# Designing a minibinder for a Bacteroidales single-stranded DNA-binding protein

The target is the single-stranded DNA-binding protein of a Bacteroidales bacterium.

Target sequence: MEQINKIELLGTVGSVRLQNVADKRMAKFTMVTNRAYKNKEGAPVIETQWHNVTAFEGKNVQDLDRIEKGRAVHVWGRLQVQHYTGLDGSDRTAVDIICNRLDLIRQGEEIQYEM

Starting binder: GSAEERLVRAARRRIPGLSEADARIIFRVARRLGYLTFDQAQEFLGWVYQILQHGMTIADVEKMQ

A model of the two together, with the target as the first chain:
Amino acid sequence: MEQINKIELLGTVGSVRLQNVADKRMAKFTMVTNRAYKNKEGAPVIETQWHNVTAFEGKNVQDLDRIEKGRAVHVWGRLQVQHYTGLDGSDRTAVDIICNRLDLIRQGEEIQYEM
Amino acid sequence: GSAEERLVRAARRRIPGLSEADARIIFRVARRLGYLTFDQAQEFLGWVYQILQHGMTIADVEKMQ
Repeated sequence: MEQINKIELLGTVGSVRLQNVADKRMAKFTMVTNRAYKNKEGAPVIETQWHNVTAFEGKNVQDLDRIEKGRAVHVWGRLQVQHYTGLDGSDRTAVDIICNRLDLIRQGEEIQYEM
Repeated sequence: GSAEERLVRAARRRIPGLSEADARIIFRVARRLGYLTFDQAQEFLGWVYQILQHGMTIADVEKMQ
């Protein structure tokens, strides 16, 4: 049976860390997406969600040094959820997007929010 | 020390199959890169997990910059 784990995000970069792992570039960044809709009273509402993204340099994941705060990006990847016990004994959950395709949106293009 | 032993156990729980020796390498790299609090070390362990799942090795982690 075919199984699917696919995430697609179009949004704005918050923070970014760049690392070299041996001879490969890697980026860890946050990005925000906004969803606009009308509530039950017909008033506009914006739902804001932050995402943690990991990107390893590869064929469809290039130009990682151009990832910067405020940059519009289009990310394709998979969801990774890890449950673990923190050092204080608390139950923790890490939720990450493992990027397999990255497009850096051209400067000046506006993100079109879905309504 | 006691803090190091806690971190080694945490690493081995989070990354199944990790040897004690490799866990100590991860801790040394975390210190070198400035991940000095327990929360920062936990964040770094998450990165290492993703690096290993990407098909890289502990030797590659040791070379992180």

Every structure and outcome here reflects how a prediction model sees the interface, and none comes from an experiment.

## Helices 3 and 4 along the target's strands

What does V61Y, in the binder's helix 4, do to the starting design?

The variant ranks far lower, so the starting design remains the parent. V61 only grazes target V21, yet with tyrosine the binder cannot be placed reliably. So light a contact does not explain the drop; the valine may matter to the binder's own fold.

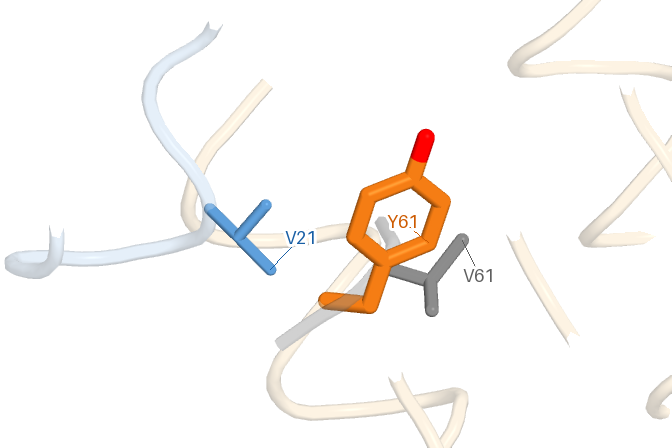
V61Y overlaid on the parent's pose near target V21, with the old side chain gray, the new one orange and the target blue. Throughout, dashed lines are the polar contacts of just the one model drawn; some don't hold up in repeat predictions, and the text doesn't count them.

How does H54I, at the end of the binder's helix 3, compare with the parent?

It is a poorer predicted binder. Both side chains rest against target F56, but binder W47 loses its contact with target M26. A flat histidine ring may suit the aromatic F56 better than a branched aliphatic group does.

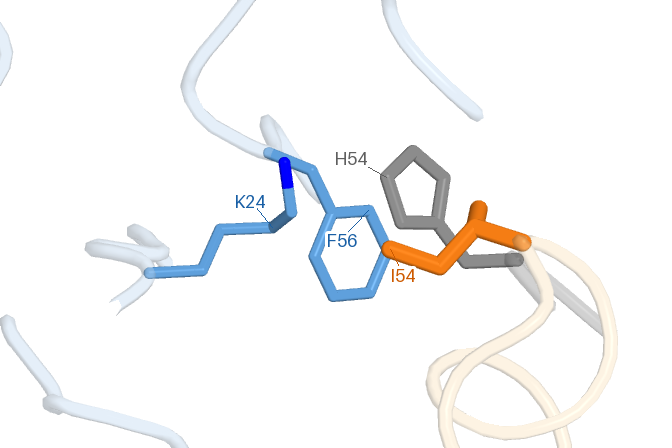
H54I beside target K24 and F56.

What follows when D60N removes a charge from the binder's helix 4?

The ranking is about the same, and the parent stays. Asparagine lies against target A22 as aspartate does. Binder M56, K63 and Q65 lose their respective contacts with target K24, A22 and N20, which suggests that these contribute little.

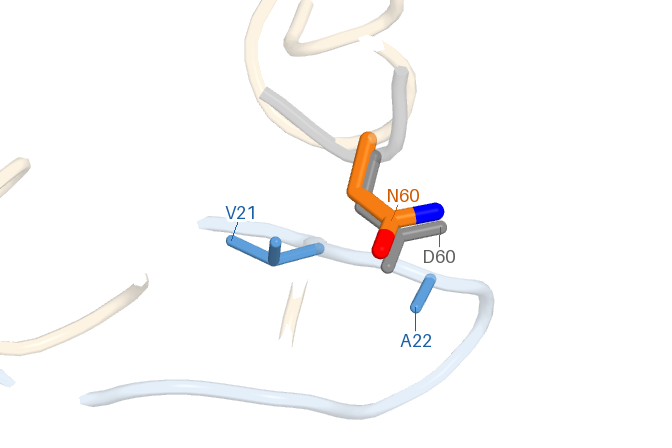
D60N with target V21 and A22.

Does Y49F, which takes a hydroxyl off the binder's helix 3, make a difference?

The variant ranks about level with the parent and is not kept. Tyrosine touches target Q80 and Q82, while phenylalanine reaches only Q82, so the hydroxyl appears dispensable.

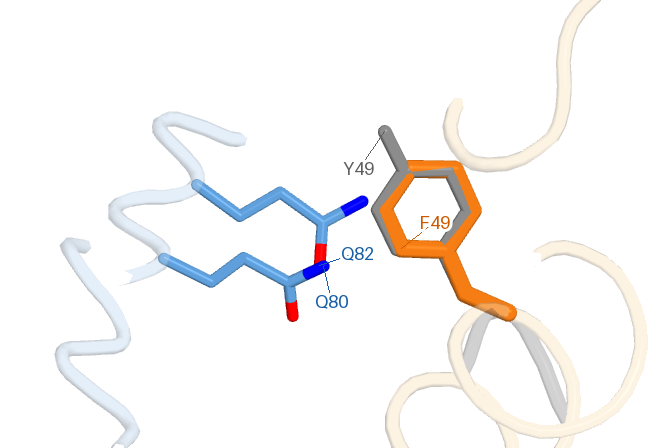
Y49F with target Q80 and Q82.

## Helices 1 to 3 and the target's Q82–R92 stretch

Where does Q42D, in the binder's helix 3, rank?

It ranks higher and becomes the parent. Glutamine sits against target Y84 and L87. Aspartate contacts target G86 and L87, hydrogen-bonds to the L87 backbone and forms a salt bridge with target R92. A short carboxylate plausibly suits a site offering both a backbone amide and a positive charge.

Other contacts shift too. Binder F27 gains target L87 as binder A10 loses it, and binder F38 meets target D88. The improvement comes even though binder D39 approaches the like-charged D88 and binder Q65 loses its backbone hydrogen bond to target N20.

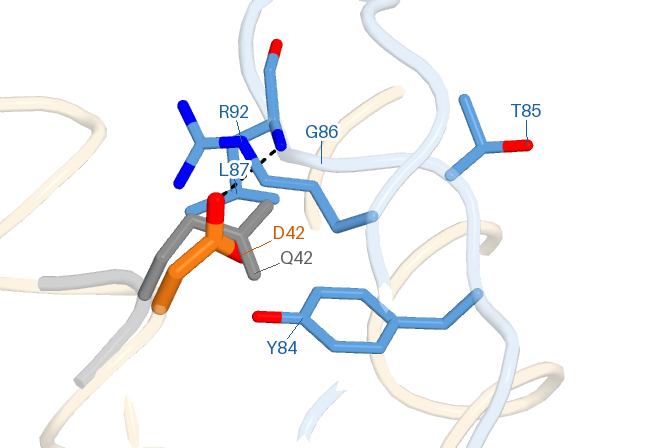
Q42D among target Y84, T85, G86, L87 and R92.

What happens when R14A shortens a side chain in the binder's helix 1?

The result is a far poorer predicted binder. Arginine lies along target Q82 and Y84 and hydrogen-bonds to Q82 through both side chain and backbone. Alanine keeps only the backbone bond. Binder D39 also loses a salt bridge to target R92, and new contacts elsewhere apparently fail to compensate.

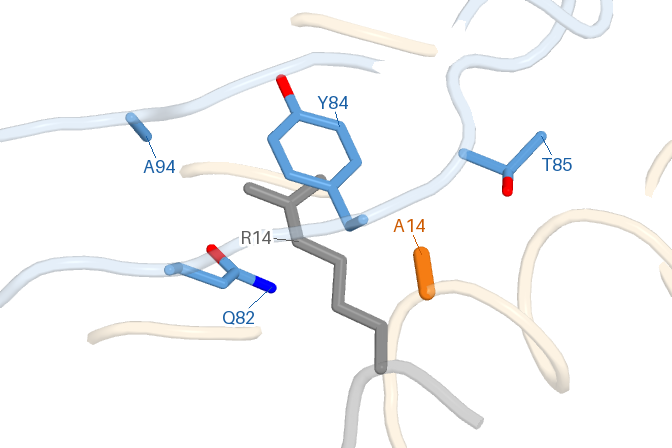
R14A with target Q82, Y84, T85 and A94.

How does R28K, an exchange of basic residues in the binder's helix 2, fare?

This variant is a better predicted binder, so the parent now carries Q42D+R28K. Neither residue makes a lasting contact with the target. Around target L87, however, binder R6 and A10 replace binder L7 and F27, with R6 hydrogen-bonding to the L87 backbone. Binder D39 also moves away from target D88. The benefit may be indirect, through a small shift in how the helices sit.

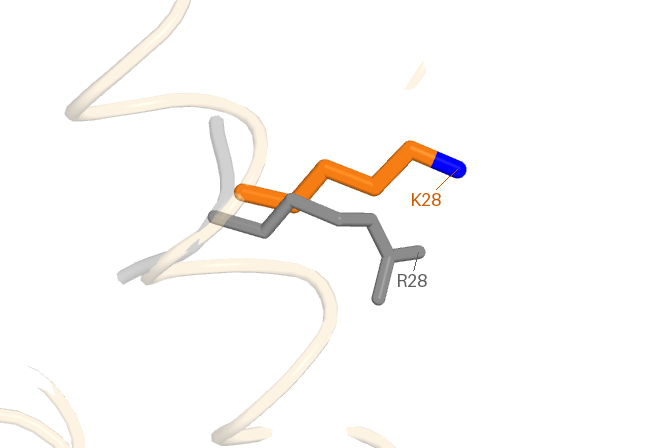
R28K, with no target residue near enough to be drawn.

## Around the target's V21 and F56

What is the effect of H54M in the binder's helix 3?

It ranks lower than the new parent. Methionine still meets target F56, but binder R6 and A10 give way to L7 and F27 at target L87, and binder D39 again nears target D88. A flexible nonpolar chain seems to be no substitute for the ring.

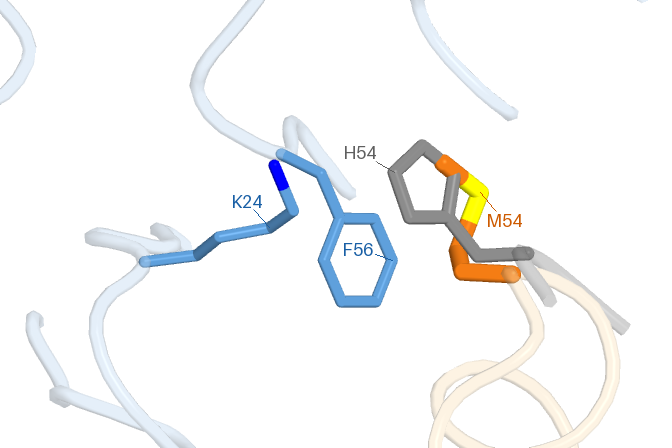
H54M beside target K24 and F56.

And H54N, which puts a polar amide at the same position?

This too is a poorer predicted binder. Contact with target F56 persists, and the same rearrangement appears around target L87. Since isoleucine, methionine and asparagine all touch F56 and all fall short, histidine's aromatic shape probably counts for more than hydrophobicity or polarity alone.

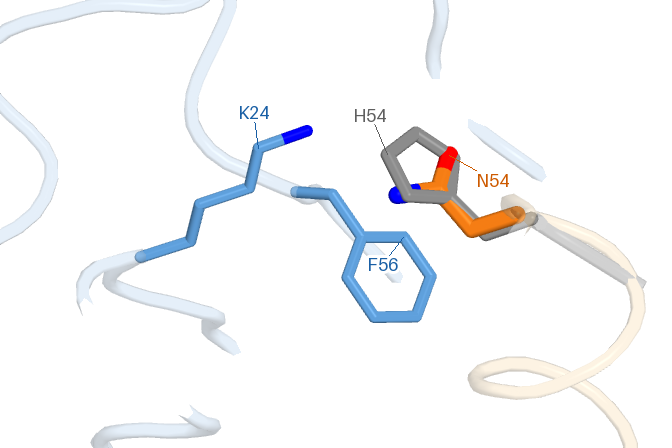
H54N beside target K24 and F56.

What comes of V61T in the binder's helix 4?

The variant falls far below the parent. Valine's slight contact with target V21 gives way to a complex with no dependable arrangement. Threonine is about the size of valine, so bulk cannot explain both this result and V61Y. Both add a hydroxyl, which suggests that the position needs a small, wholly nonpolar side chain.

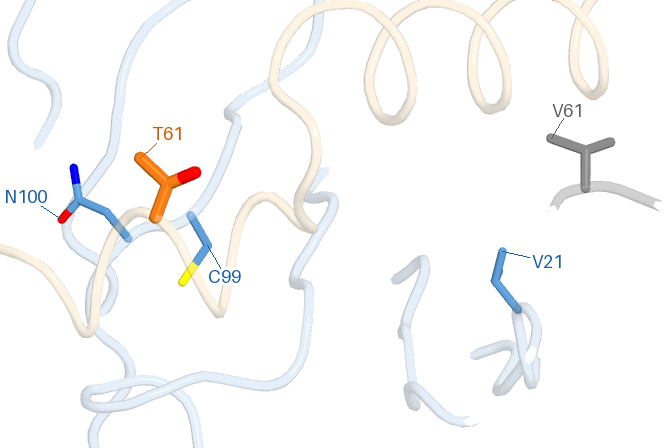
V61T overlaid on the parent's pose, with target V21, C99 and N100.

How does the design respond to I51A in helix 3?

It becomes a poorer predicted binder. Isoleucine spans target V21, M26 and F56, whereas alanine touches only F56. Binder M56 gains a contact with F56, but the hydrophobic patch is probably left underfilled.

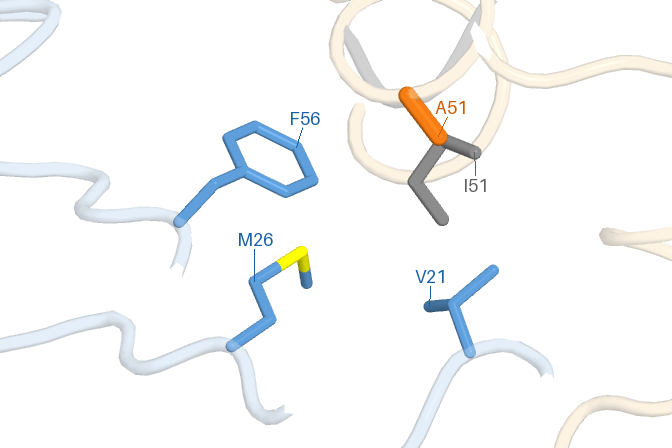
I51A with target V21, M26 and F56.

What does M56W do in the loop after the binder's helix 3?

The ranking hardly moves, and methionine is retained. Tryptophan keeps methionine's contacts with target V21 and K24 and adds target R25 and F56, while binder D60 gains a salt bridge to K24. There seems to be room for a large residue, but extra contacts need not improve predicted binding.

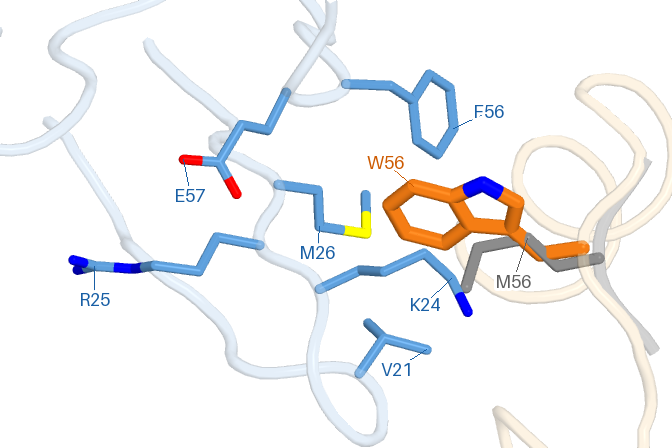
M56W among target V21, K24, R25, M26, F56 and E57.

## Helix 1 and the face of the target's sheet

What results from R6E, a charge reversal in the binder's helix 1?

The variant ranks lower. Arginine leans on target L87 and hydrogen-bonds to its backbone, while glutamate has no stable partner on the target. Binder A10, D42 and Y49 also lose contacts with target L87, Y84 and Q80, respectively. Glutamate cannot donate arginine's hydrogen bond, and its charge may be unwelcome near target D88.

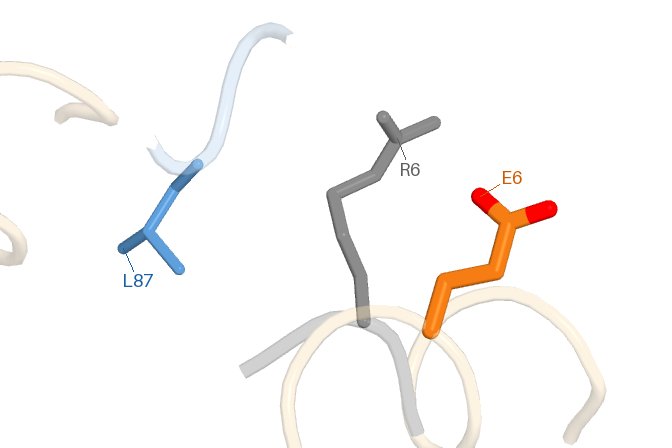
R6E near target L87.

Where does M56I, in the loop between the binder's helices 3 and 4, leave the design?

It is a far poorer predicted binder. Methionine lies against target V21 and K24, but the isoleucine variant has no trustworthy placement from which to read contacts. Because the larger tryptophan is tolerated, the likelier problem is branching next to the backbone, which could distort the loop.

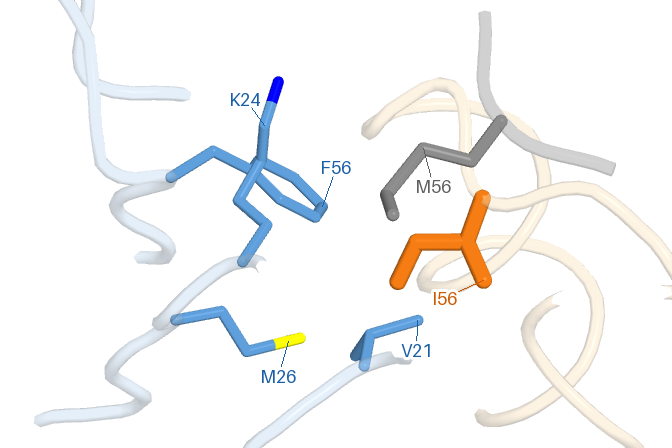
M56I overlaid on the parent's pose, with target V21, K24, M26 and F56.

How does Q50E, in the binder's helix 3, compare?

It ranks below the parent. Glutamine hydrogen-bonds to target K28, T54, Q80 and D96 and touches target T54 and I98. Glutamate rests on target T54 and F56, keeps only the bond to Q80 and brings a negative charge close to D96. This site seems to need an amide, which both donates and accepts hydrogen bonds. Binder R6 and A10 also let go of target L87.

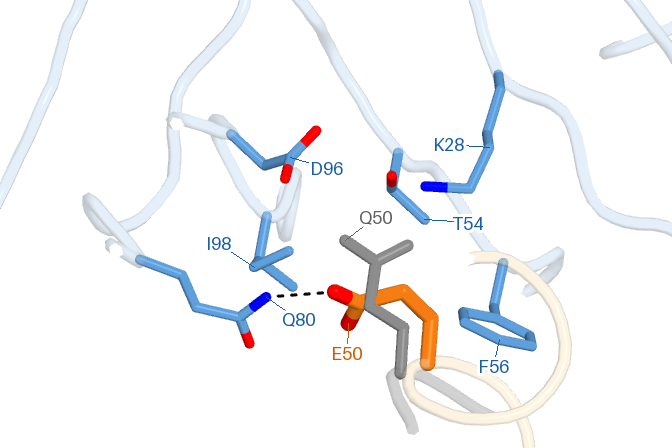
Q50E among target K28, T54, F56, Q80, D96 and I98.

What about I51R, one residue further along the binder?

The variant ranks far lower. Isoleucine fits against target V21, M26 and F56, while arginine leaves the binder's position uncertain. With alanine also poorer, the patch appears to want nonpolar bulk, and burying a long charged chain probably costs more than leaving a gap.

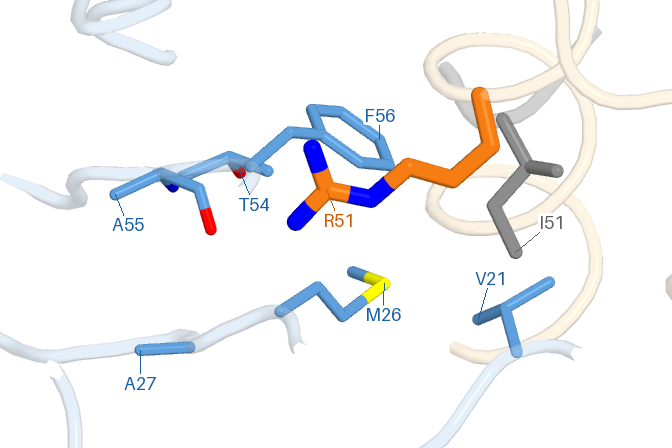
I51R overlaid on the parent's pose, with target V21, M26, T54 and F56.

What does R14L do in the binder's helix 1?

It yields a far poorer predicted binder. Leucine still lies against target Q82 and Y84 but makes none of arginine's hydrogen bonds to Q82. Binder R6 and F38 also lose their hold on target L87 and D88, respectively. Taken with R14A, this suggests that packing alone cannot replace arginine's polar tip.

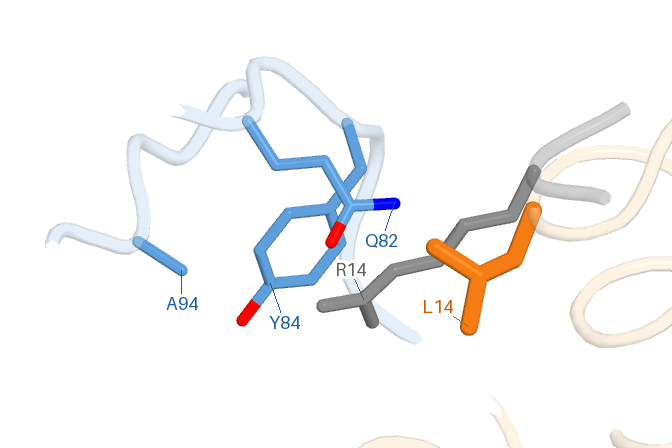
R14L with target Q82, Y84 and A94.

## The whole interface

The best design is Q42D+R28K, a far better predicted binder than the start, with a confidently modelled interface.

Final binder: GSAEERLVRAARRRIPGLSEADARIIFKVARRLGYLTFDQADEFLGWVYQILQHGMTIADVEKMQ

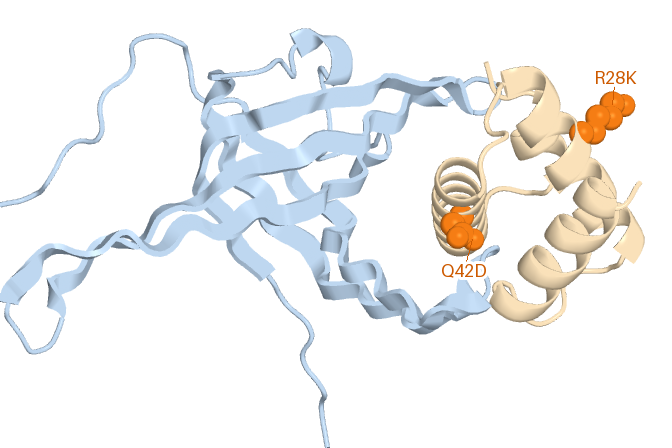
The final complex, with the target pale blue, the binder pale orange and the side chains of Q42D+R28K as orange spheres.

At the target's L87 loop, the predictions favor a short acid at binder position 42, able to reach both the loop backbone and target R92. They also favor binder R6 against that backbone and binder R14 against target Q82 and Y84. Lysine is preferred to arginine at binder position 28, apparently indirectly.

On the target's sheet, they favor binder Q50 as a neutral hydrogen-bond donor and acceptor, binder I51 filling the patch of target V21, M26 and F56, and the ring of binder H54 against F56. Binder position 61 does best with small, nonpolar valine. The binder has some latitude at position 49 (tyrosine or phenylalanine), 56 (methionine or tryptophan) and 60 (aspartate or asparagine).

The predictions argue against giving the binder a negative charge at 6 or 50, a nonpolar residue at 14, a tiny or charged one at 51, a ringless one at 54, a β-branched one at 56 or a hydroxyl at 61.